Student: What is the target?

Tutor: A DUF397 domain-containing protein from Nocardia, or possibly one domain of it.

Student: Here are the starting sequences.

Target: MRSKWFKSSFSGSEHTCVEVRFAGDLVLVRDSKYLRDASNDPAAQPVIEVAAELWQVFLDLATGVEQGVFDGVPSVEVKGDGRVVLRAEDGTVLAYTSGEWDAFIAGIRSAEFCLVA

Nanobody binder: QVQLQESGGGLVQAGGSLRLSCAASGRTDSIVLMGWFRQAPGKEREFVAAIIIRYGIIKYVDSVKGRFTISRDNSKNTVYLEMNSLKPEDTAVYYCGASTVYRRGLYRESAYDYWGQGTQVTVSS

Here is the predicted structure of the unmutated complex.
């Protein structure tokens, strides 16, 4: 189980990305590009939390395998320009470019984000 | 469409047990969510337990945790509510609900499109 922040192997080392961390009974999601803006406060970096038992639901929503709205799972909205917005129930928002999201999806399809072997 | 039939209600003394069944028929392969609600006289229908079918995810209202168990028989399209250590406060009509669409708020009646007729559970002191 990965206890540190990691990203899809399909994300280049120079690209901003979806970052994920497994933290016991929670899975944490953040946006690596938040810290590229030096005016952003590192202590205020937005993080979406998903209960571990709901993680597979989120992965299925992300890939389109599953549809609908689930309690405790952030919504996945694909904008007309290809950007993707995640919205948690508590109002936390993460926004990704189509490239960042495509790399994340490729990682999901390669089983890089599974909690259980 | 989907039809739901509850059974298993009855009169039981405090501390006793009952097992409720909810049999689904019709287009059961489209059901994604099944749950149990209850309504005591003069009160609103309240959430008891639910199962998200694809993932086996189970939720309970706090007042029944450790006493009630929801389960599903995959071969019979039937959901059960095993009720142990029953209290007079558990007295209510128990309703089975189902939905073919995931909606936020699975604790709410509005998340369910199909309902059974209800089965009475009475717990005497």
């Amino acid at each position: 189980m990965r206890s540190k922040w990691f990203k899809s192997s399909f994300s280049g080392s120079e690209h901003t990305c979806v970052e994920v961390r497994f933290a016991g009974d929670l899975v944490l999601v953040r946006d690596s590009k938040y810290l590229r803006d030096a005016s952003n406060d590192p202590a205020a970096q937005p993080v979406i939390e998903v209960a571990a038992e709901l993680w597979q639901v989120f992965l299925d929503l992300a890939t389109g395998v599953e549809q609908g709205v689930f309690d405790g799972v952030p919504s996945v909205e694909v904008k007309g320009d290809g950007r993707v917005v995640l919205r948690a129930e508590d109002g936390t928002v993460l926004a990704y470019t189509s490239g960042e999201w495509d790399a994340f999806i490729a990682g999901i399809r390669s089983a890089e984000f599974c909690l259980v072997a | 469409q989907v039809q739901l039939q509850e059974s298993g209600g009855g009169l039981v003394q405090a501390g006793g047990s009952l097992r409720l069944s909810c049999a689904a028929s019709g287009r059961t392969d489209s059901i994604v969510l099944m749950g149990w609600f209850r309504q005591a006289p003069g009160k609103e229908r309240e959430f008891v337990a639910a199962i998200i079918i694809r993932y086996g995810i189970i939720k309970y209202v706090d007042s029944v945790k450790g006493r009630f168990t929801i389960s599903r028989d995959n071969s019979k399209n039937t959901v059960y509510l095993e009720m142990n250590s029953l209290k007079p406060e558990d007295t209510a009509v128990y309703y089975c609900g189902a939905s073919t669409v995931y909606r936020r708020g699975l604790y709410r009646e509005s998340a369910y499109d199909y309902w059974g007729q209800g089965t009475q559970v009475t717990v005497s002191s």

Where is the site?

Tutor: It spans the target's helical L54, V57 and D60, a loop from V65 to P74, and nearby E89, mixing hydrophobic and acidic side chains. Numbering is sequential along each chain, not an antibody scheme. Every structure and outcome here is computed, with nothing measured in a lab.

Student: Each design makes swaps in the template, the best binder so far. Is there any binding benefit from R to S at position 103 with Y to W at position 107?

Tutor: None, the pair is a predicted liability. In CDR3, R103 makes a backbone hydrogen bond with target V69, which serine only grazes. W107 gains packing on target D71, where tyrosine has no steady contact, but binder K59 loses its salt bridge to target E53. Neither swap can be blamed individually.

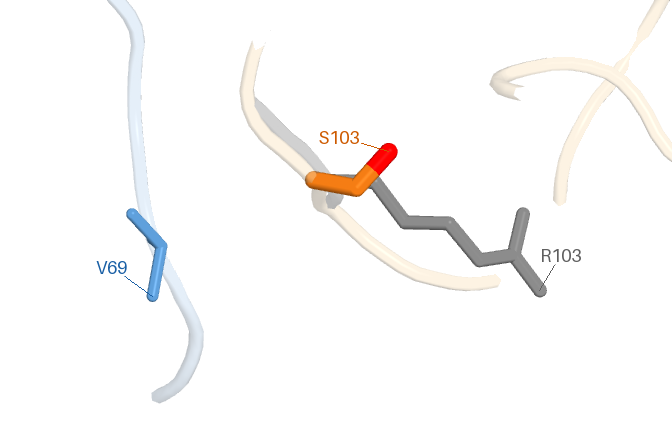
R to S at position 103 near target V69, with the old side chain gray, the new one orange and target residues blue. These views use one predicted model apiece and draw its polar contacts as dashes; the discussion ignores those that don't recur across predictions.

Student: Does a design with Y to R at position 55, Y to F at position 102 and R to G at position 104 retain less affinity than the template?

Tutor: Yes, far less is predicted, and no reliable pose emerges. In the template, CDR2's Y55 packs on target V57, D60, E66 and F70. In CDR3, Y102 lies against target E66 and F70, while R104 forms a salt bridge with target E89. Several contacts are disturbed at once, so the cause stays open.

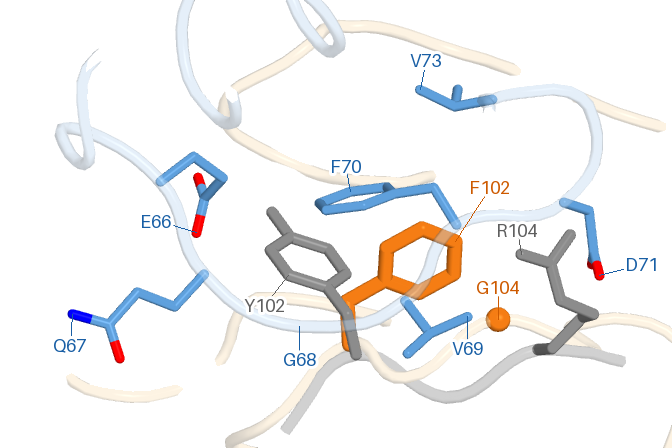
R to G at position 104 and Y to F at position 102, overlaid on the earlier pose beside target E66 through D71.

Student: Does Y to F at position 55 with Y to D at position 102 improve binding?

Tutor: No, predicted binding is much worse, with no dependable pose. Binder Y55 hydrogen-bonds to target D60 and E66, and phenylalanine lacks its hydroxyl. Aspartate at 102 would bring a negative charge near target E66. Either could be responsible.

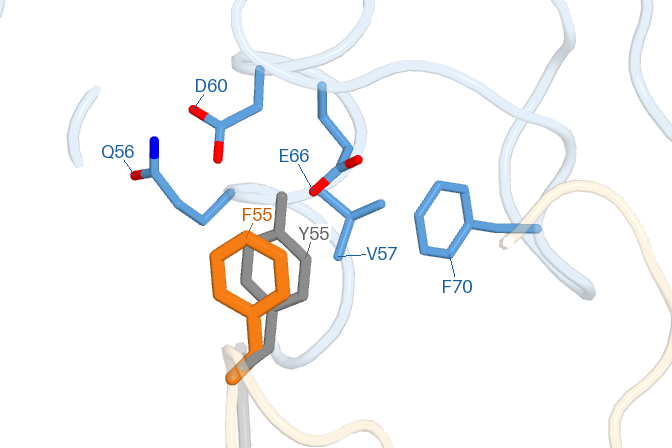
Y to F at position 55, overlaid on the earlier pose near target V57, D60, E66 and F70.

Student: How would you categorise I to V at position 57?

Tutor: Affinity-reducing, in the prediction. CDR2's I57 rests on target L54. Valine still does, and touches target E53 too, but binder Y102 loses its backbone hydrogen bond with target V69. The shorter side chain may shift how the binder sits.

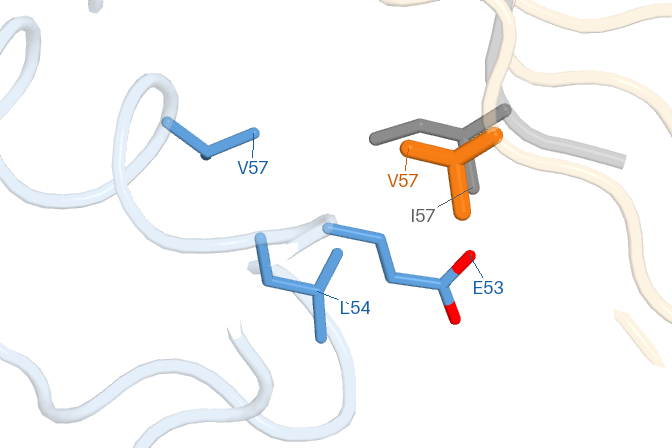
I to V at position 57 near target E53, L54 and V57.

Student: Would you estimate that Y to V at position 55 improves, impairs or maintains binding?

Tutor: It likely impairs it severely, and the binder has no convincing placement. This swap isolates Y55. Valine is hydrophobic, but probably too short to cover target V57 and F70, and its side chain cannot hydrogen-bond to target D60 or E66.

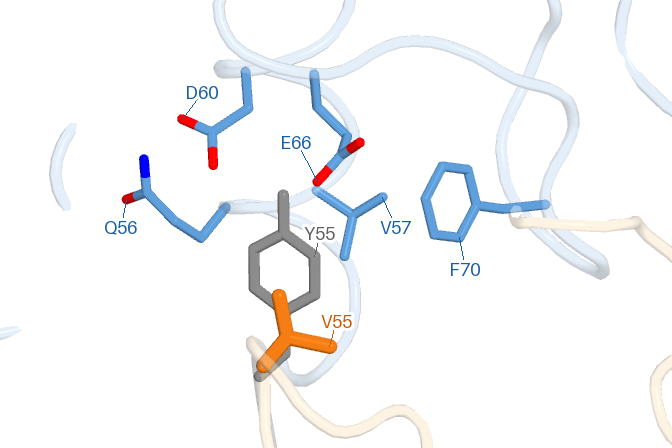
Y to V at position 55, overlaid on the earlier pose near target V57, D60, E66 and F70.

Student: Any benefit from R to F at position 54, Y to H at position 55 and R to N at position 104?

Tutor: None. They are a large predicted liability, leaving the pose uncertain. CDR2's R54 pairs with target E66 and R104 with target E89, and neutral replacements cannot form those salt bridges. Histidine also offers a smaller ring than Y55. Their separate costs are unknown.

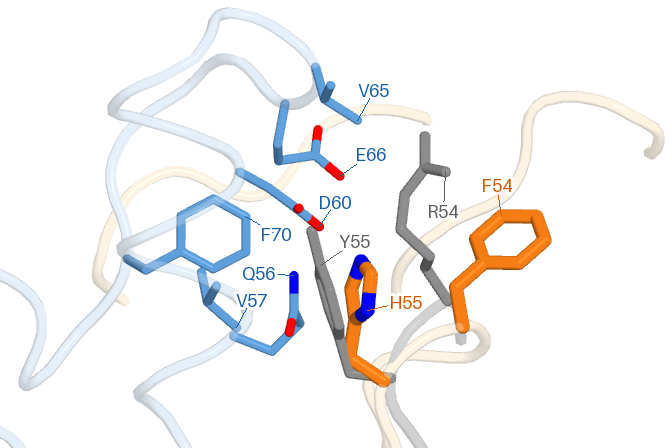
Y to H at position 55 and R to F at position 54, overlaid on the earlier pose near target D60, V65, E66 and F70.

Student: Does Y to N at position 55 leave less affinity than the template has?

Tutor: Yes, far less is expected, without a trustworthy pose. Asparagine can hydrogen-bond but lacks tyrosine's reach and flat surface. Together with the valine result, this suggests that neither a small polar nor a small hydrophobic residue can do Y55's job.

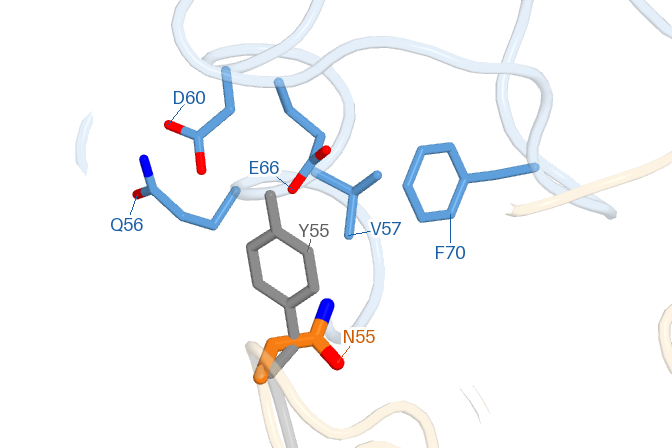
Y to N at position 55, overlaid on the earlier pose near target V57, D60, E66 and F70.

Student: Does L to P at position 106 with Y to I at position 107 improve binding?

Tutor: No, modelled binding is far worse and the pose is unresolved. In CDR3, L106 hydrogen-bonds through its backbone to target D71, while Y107 has no steady contact. Proline lacks a backbone NH and restricts the loop, making it a plausible culprit, though it is not tried alone.

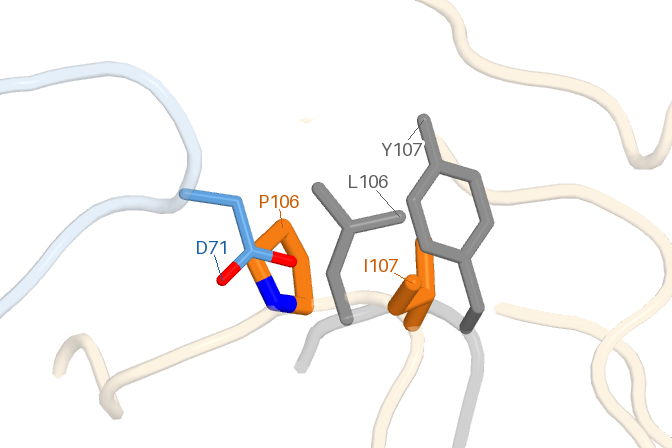
L to P at position 106 and Y to I at position 107 near target D71.

Student: Which category fits I to H at position 57?

Tutor: Strongly affinity-reducing, as predicted, with no credible pose. Binder I57 makes a hydrophobic contact with target L54, which a flat, polar ring probably suits poorly. Since valine also falls short, both size and character seem to matter.

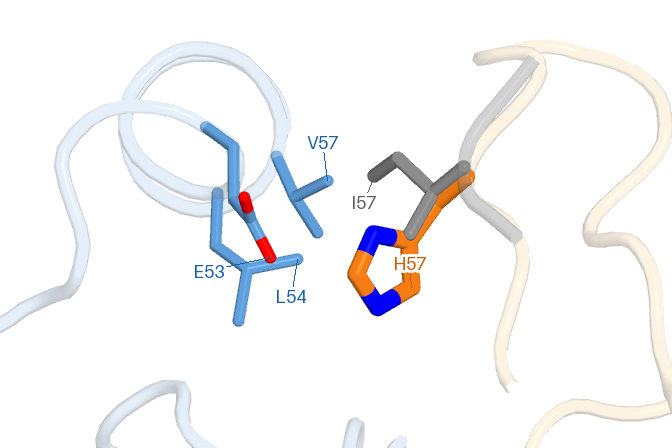
I to H at position 57 near target E53, L54 and V57.

Student: What is your estimate for R to N at position 104 alone?

Tutor: It likely impairs binding greatly, and no firm pose remains. Binder R104 packs along target V69, D71 and E89, hydrogen-bonds to the backbone of V69 and F70, and pairs its charge with E89. Asparagine has neither the length nor the charge, which probably explains the loss.

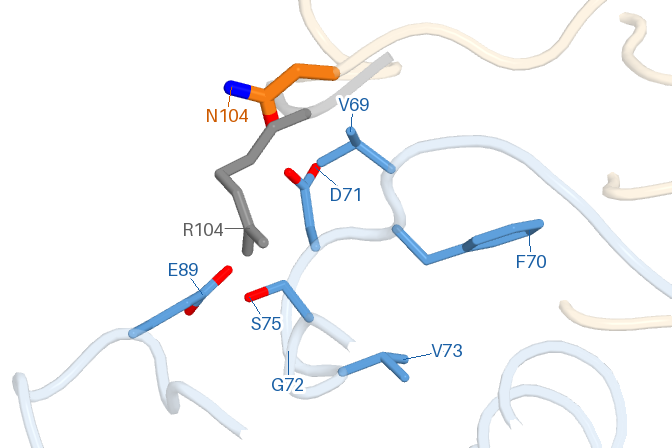
R to N at position 104 near target V69, F70, D71 and E89.

Student: Any binding benefit from Y to F at position 55 with R to S at position 104?

Tutor: None, this is a major predicted liability with no settled pose. Phenylalanine keeps the ring but drops the hydroxyl, and serine cannot replace arginine's salt bridge to target E89. The change at 104 might be enough by itself, so the hydroxyl's own worth remains unclear.

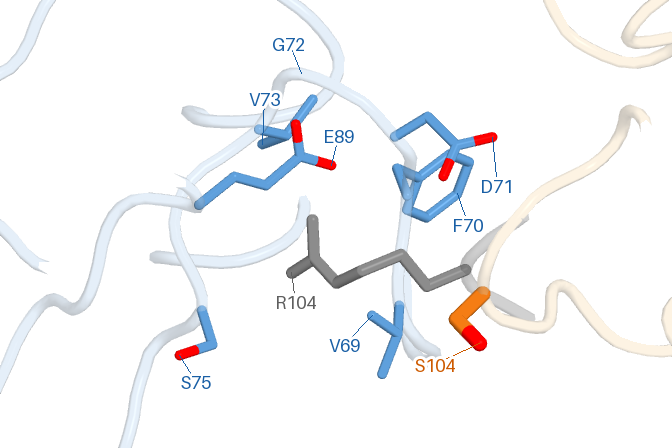
R to S at position 104, overlaid on the earlier pose near target V69, F70, D71 and E89.

Student: Does the design with V to K at position 32 and Y to L at position 102 retain less affinity than the template?

Tutor: No, it is predicted to hold more, and becomes the template. In CDR1, V32 has no steady contact, whereas lysine forms a salt bridge with target E66. L102 keeps the packing on E66 and the backbone bond with target V69, but leaves target F70. Binder Y55 also leaves F70, while binder R104 and L106 move against it, and binder R54 gains a hydrogen bond to target V65's backbone. The new charge pair is an appealing explanation, but the swaps share the credit.

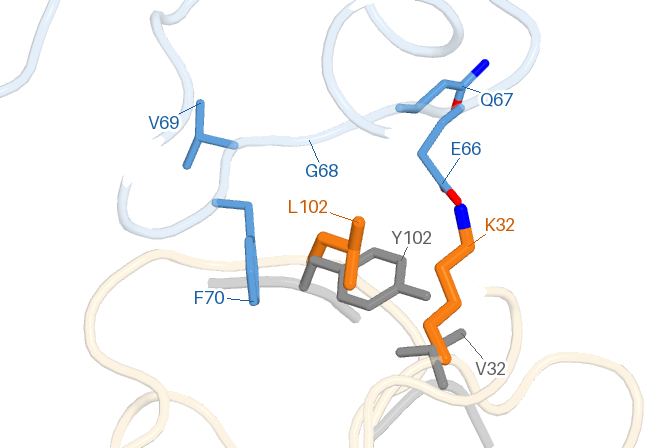
Y to L at position 102 and V to K at position 32 near target E66 through F70.

Student: Does R to P at position 54 improve binding?

Tutor: No, it makes predicted binding worse. Proline loses arginine's hydrogen bond to target V65 and finds no steady contact. Binder Y55 loses its bond to target E66, and L102 its backbone bond to target V69. New packing by binder I57 on target E53 and L102 on target F70 apparently cannot compensate.

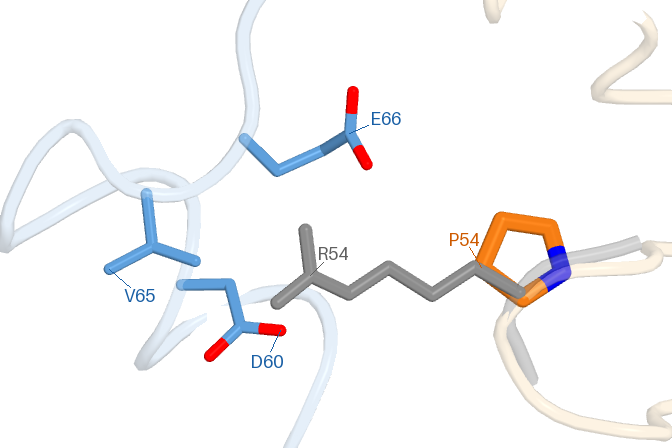
R to P at position 54 near target D60, V65 and E66.

Student: How would you categorise L to N at position 102?

Tutor: Affinity-enhancing, by prediction, so it joins the template. Where leucine packs on target E66, asparagine hydrogen-bonds to it and to the backbone of target Q67. It also packs on target G68 and F70 and keeps the backbone bond with V69. A compact amide seems to suit this loop's exposed polar groups. Binder Y55 returns to F70 and R104 gains a backbone bond with V69, although Y55 gives up its bond to E66 and its contact with target Q56, and binder L106 leaves F70.

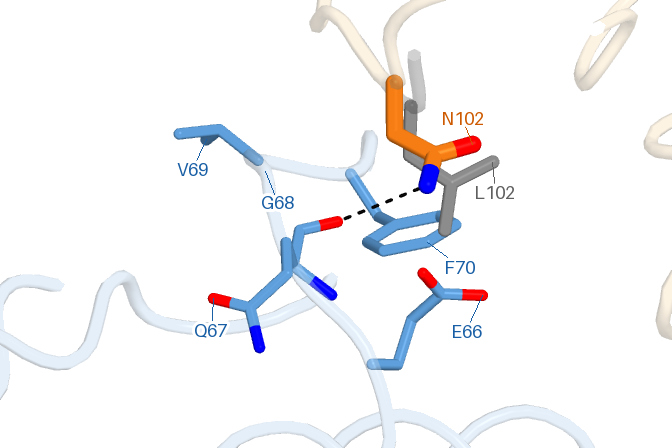
L to N at position 102 near target E66 through F70.

Student: What do you estimate for L to T at position 33, L to I at position 106 and Y to D at position 107?

Tutor: They likely improve binding, and all are carried forward. Neither position 33 in CDR1 nor 107 in CDR3 steadily touches the target, before or after, and I106 keeps leucine's backbone bond to target D71. The contacts don't explain this gain.

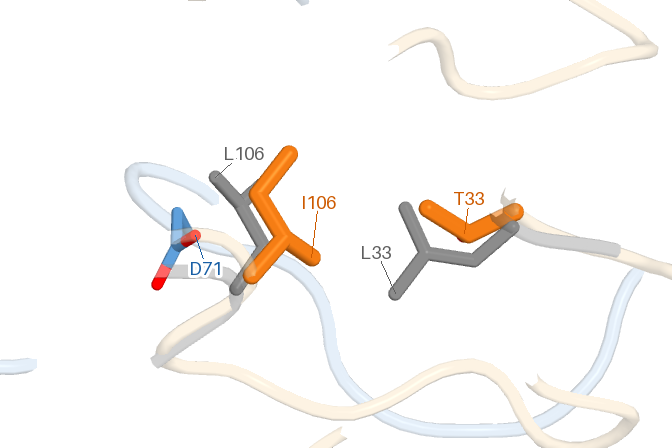
L to I at position 106 and L to T at position 33, with target D71.

Student: Any benefit from Y to L at position 55, I to L at position 57 and R to S at position 104?

Tutor: None. They are a heavy predicted liability, with no reliable pose. Leucine at 55 cannot make tyrosine's side-chain hydrogen bond to target D60, leucine at 57 changes the shape facing target L54, and serine removes the charge facing target E89. Any of these could contribute.

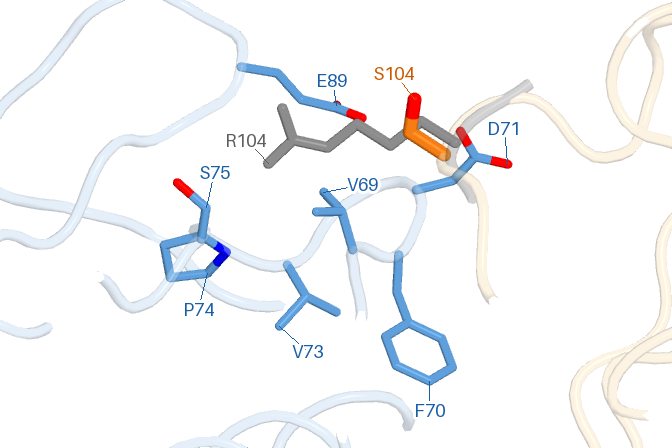
R to S at position 104, overlaid on the earlier pose near target V69, F70, D71, V73 and E89.

Student: Which design is best overall?

Tutor: The template carrying K32, T33, N102, I106 and D107. It is predicted to bind far better than the start, with a confidently modelled interface.

Final binder: QVQLQESGGGLVQAGGSLRLSCAASGRTDSIKTMGWFRQAPGKEREFVAAIIIRYGIIKYVDSVKGRFTISRDNSKNTVYLEMNSLKPEDTAVYYCGASTVNRRGIDRESAYDYWGQGTQVTVSS

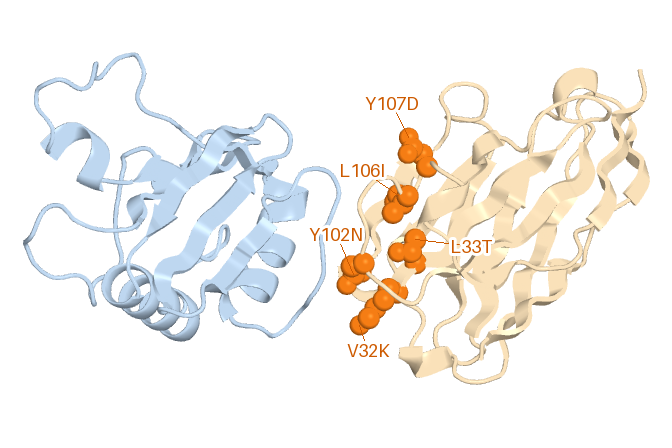
The final complex, with the target pale blue, the binder pale orange and side chains that differ from the start as orange spheres.

Student: What does this target want from a binder?

Tutor: The predictions favor tyrosine at binder position 55, covering target V57 and F70 while hydrogen-bonding to D60, and arginine at 104, reaching along the target loop to E89. They favor isoleucine at 57 against target L54. Around target E66, they favor positive side chains at 32 and 54 and a small neutral amide at 102, though lysine 32 is never tried alone.

They also favor preserving the backbone hydrogen bonds from binder positions 102 through 106 to target V69 and D71. They argue against small residues at 55 or 104, valine or histidine at 57, and proline at 54 and probably 106.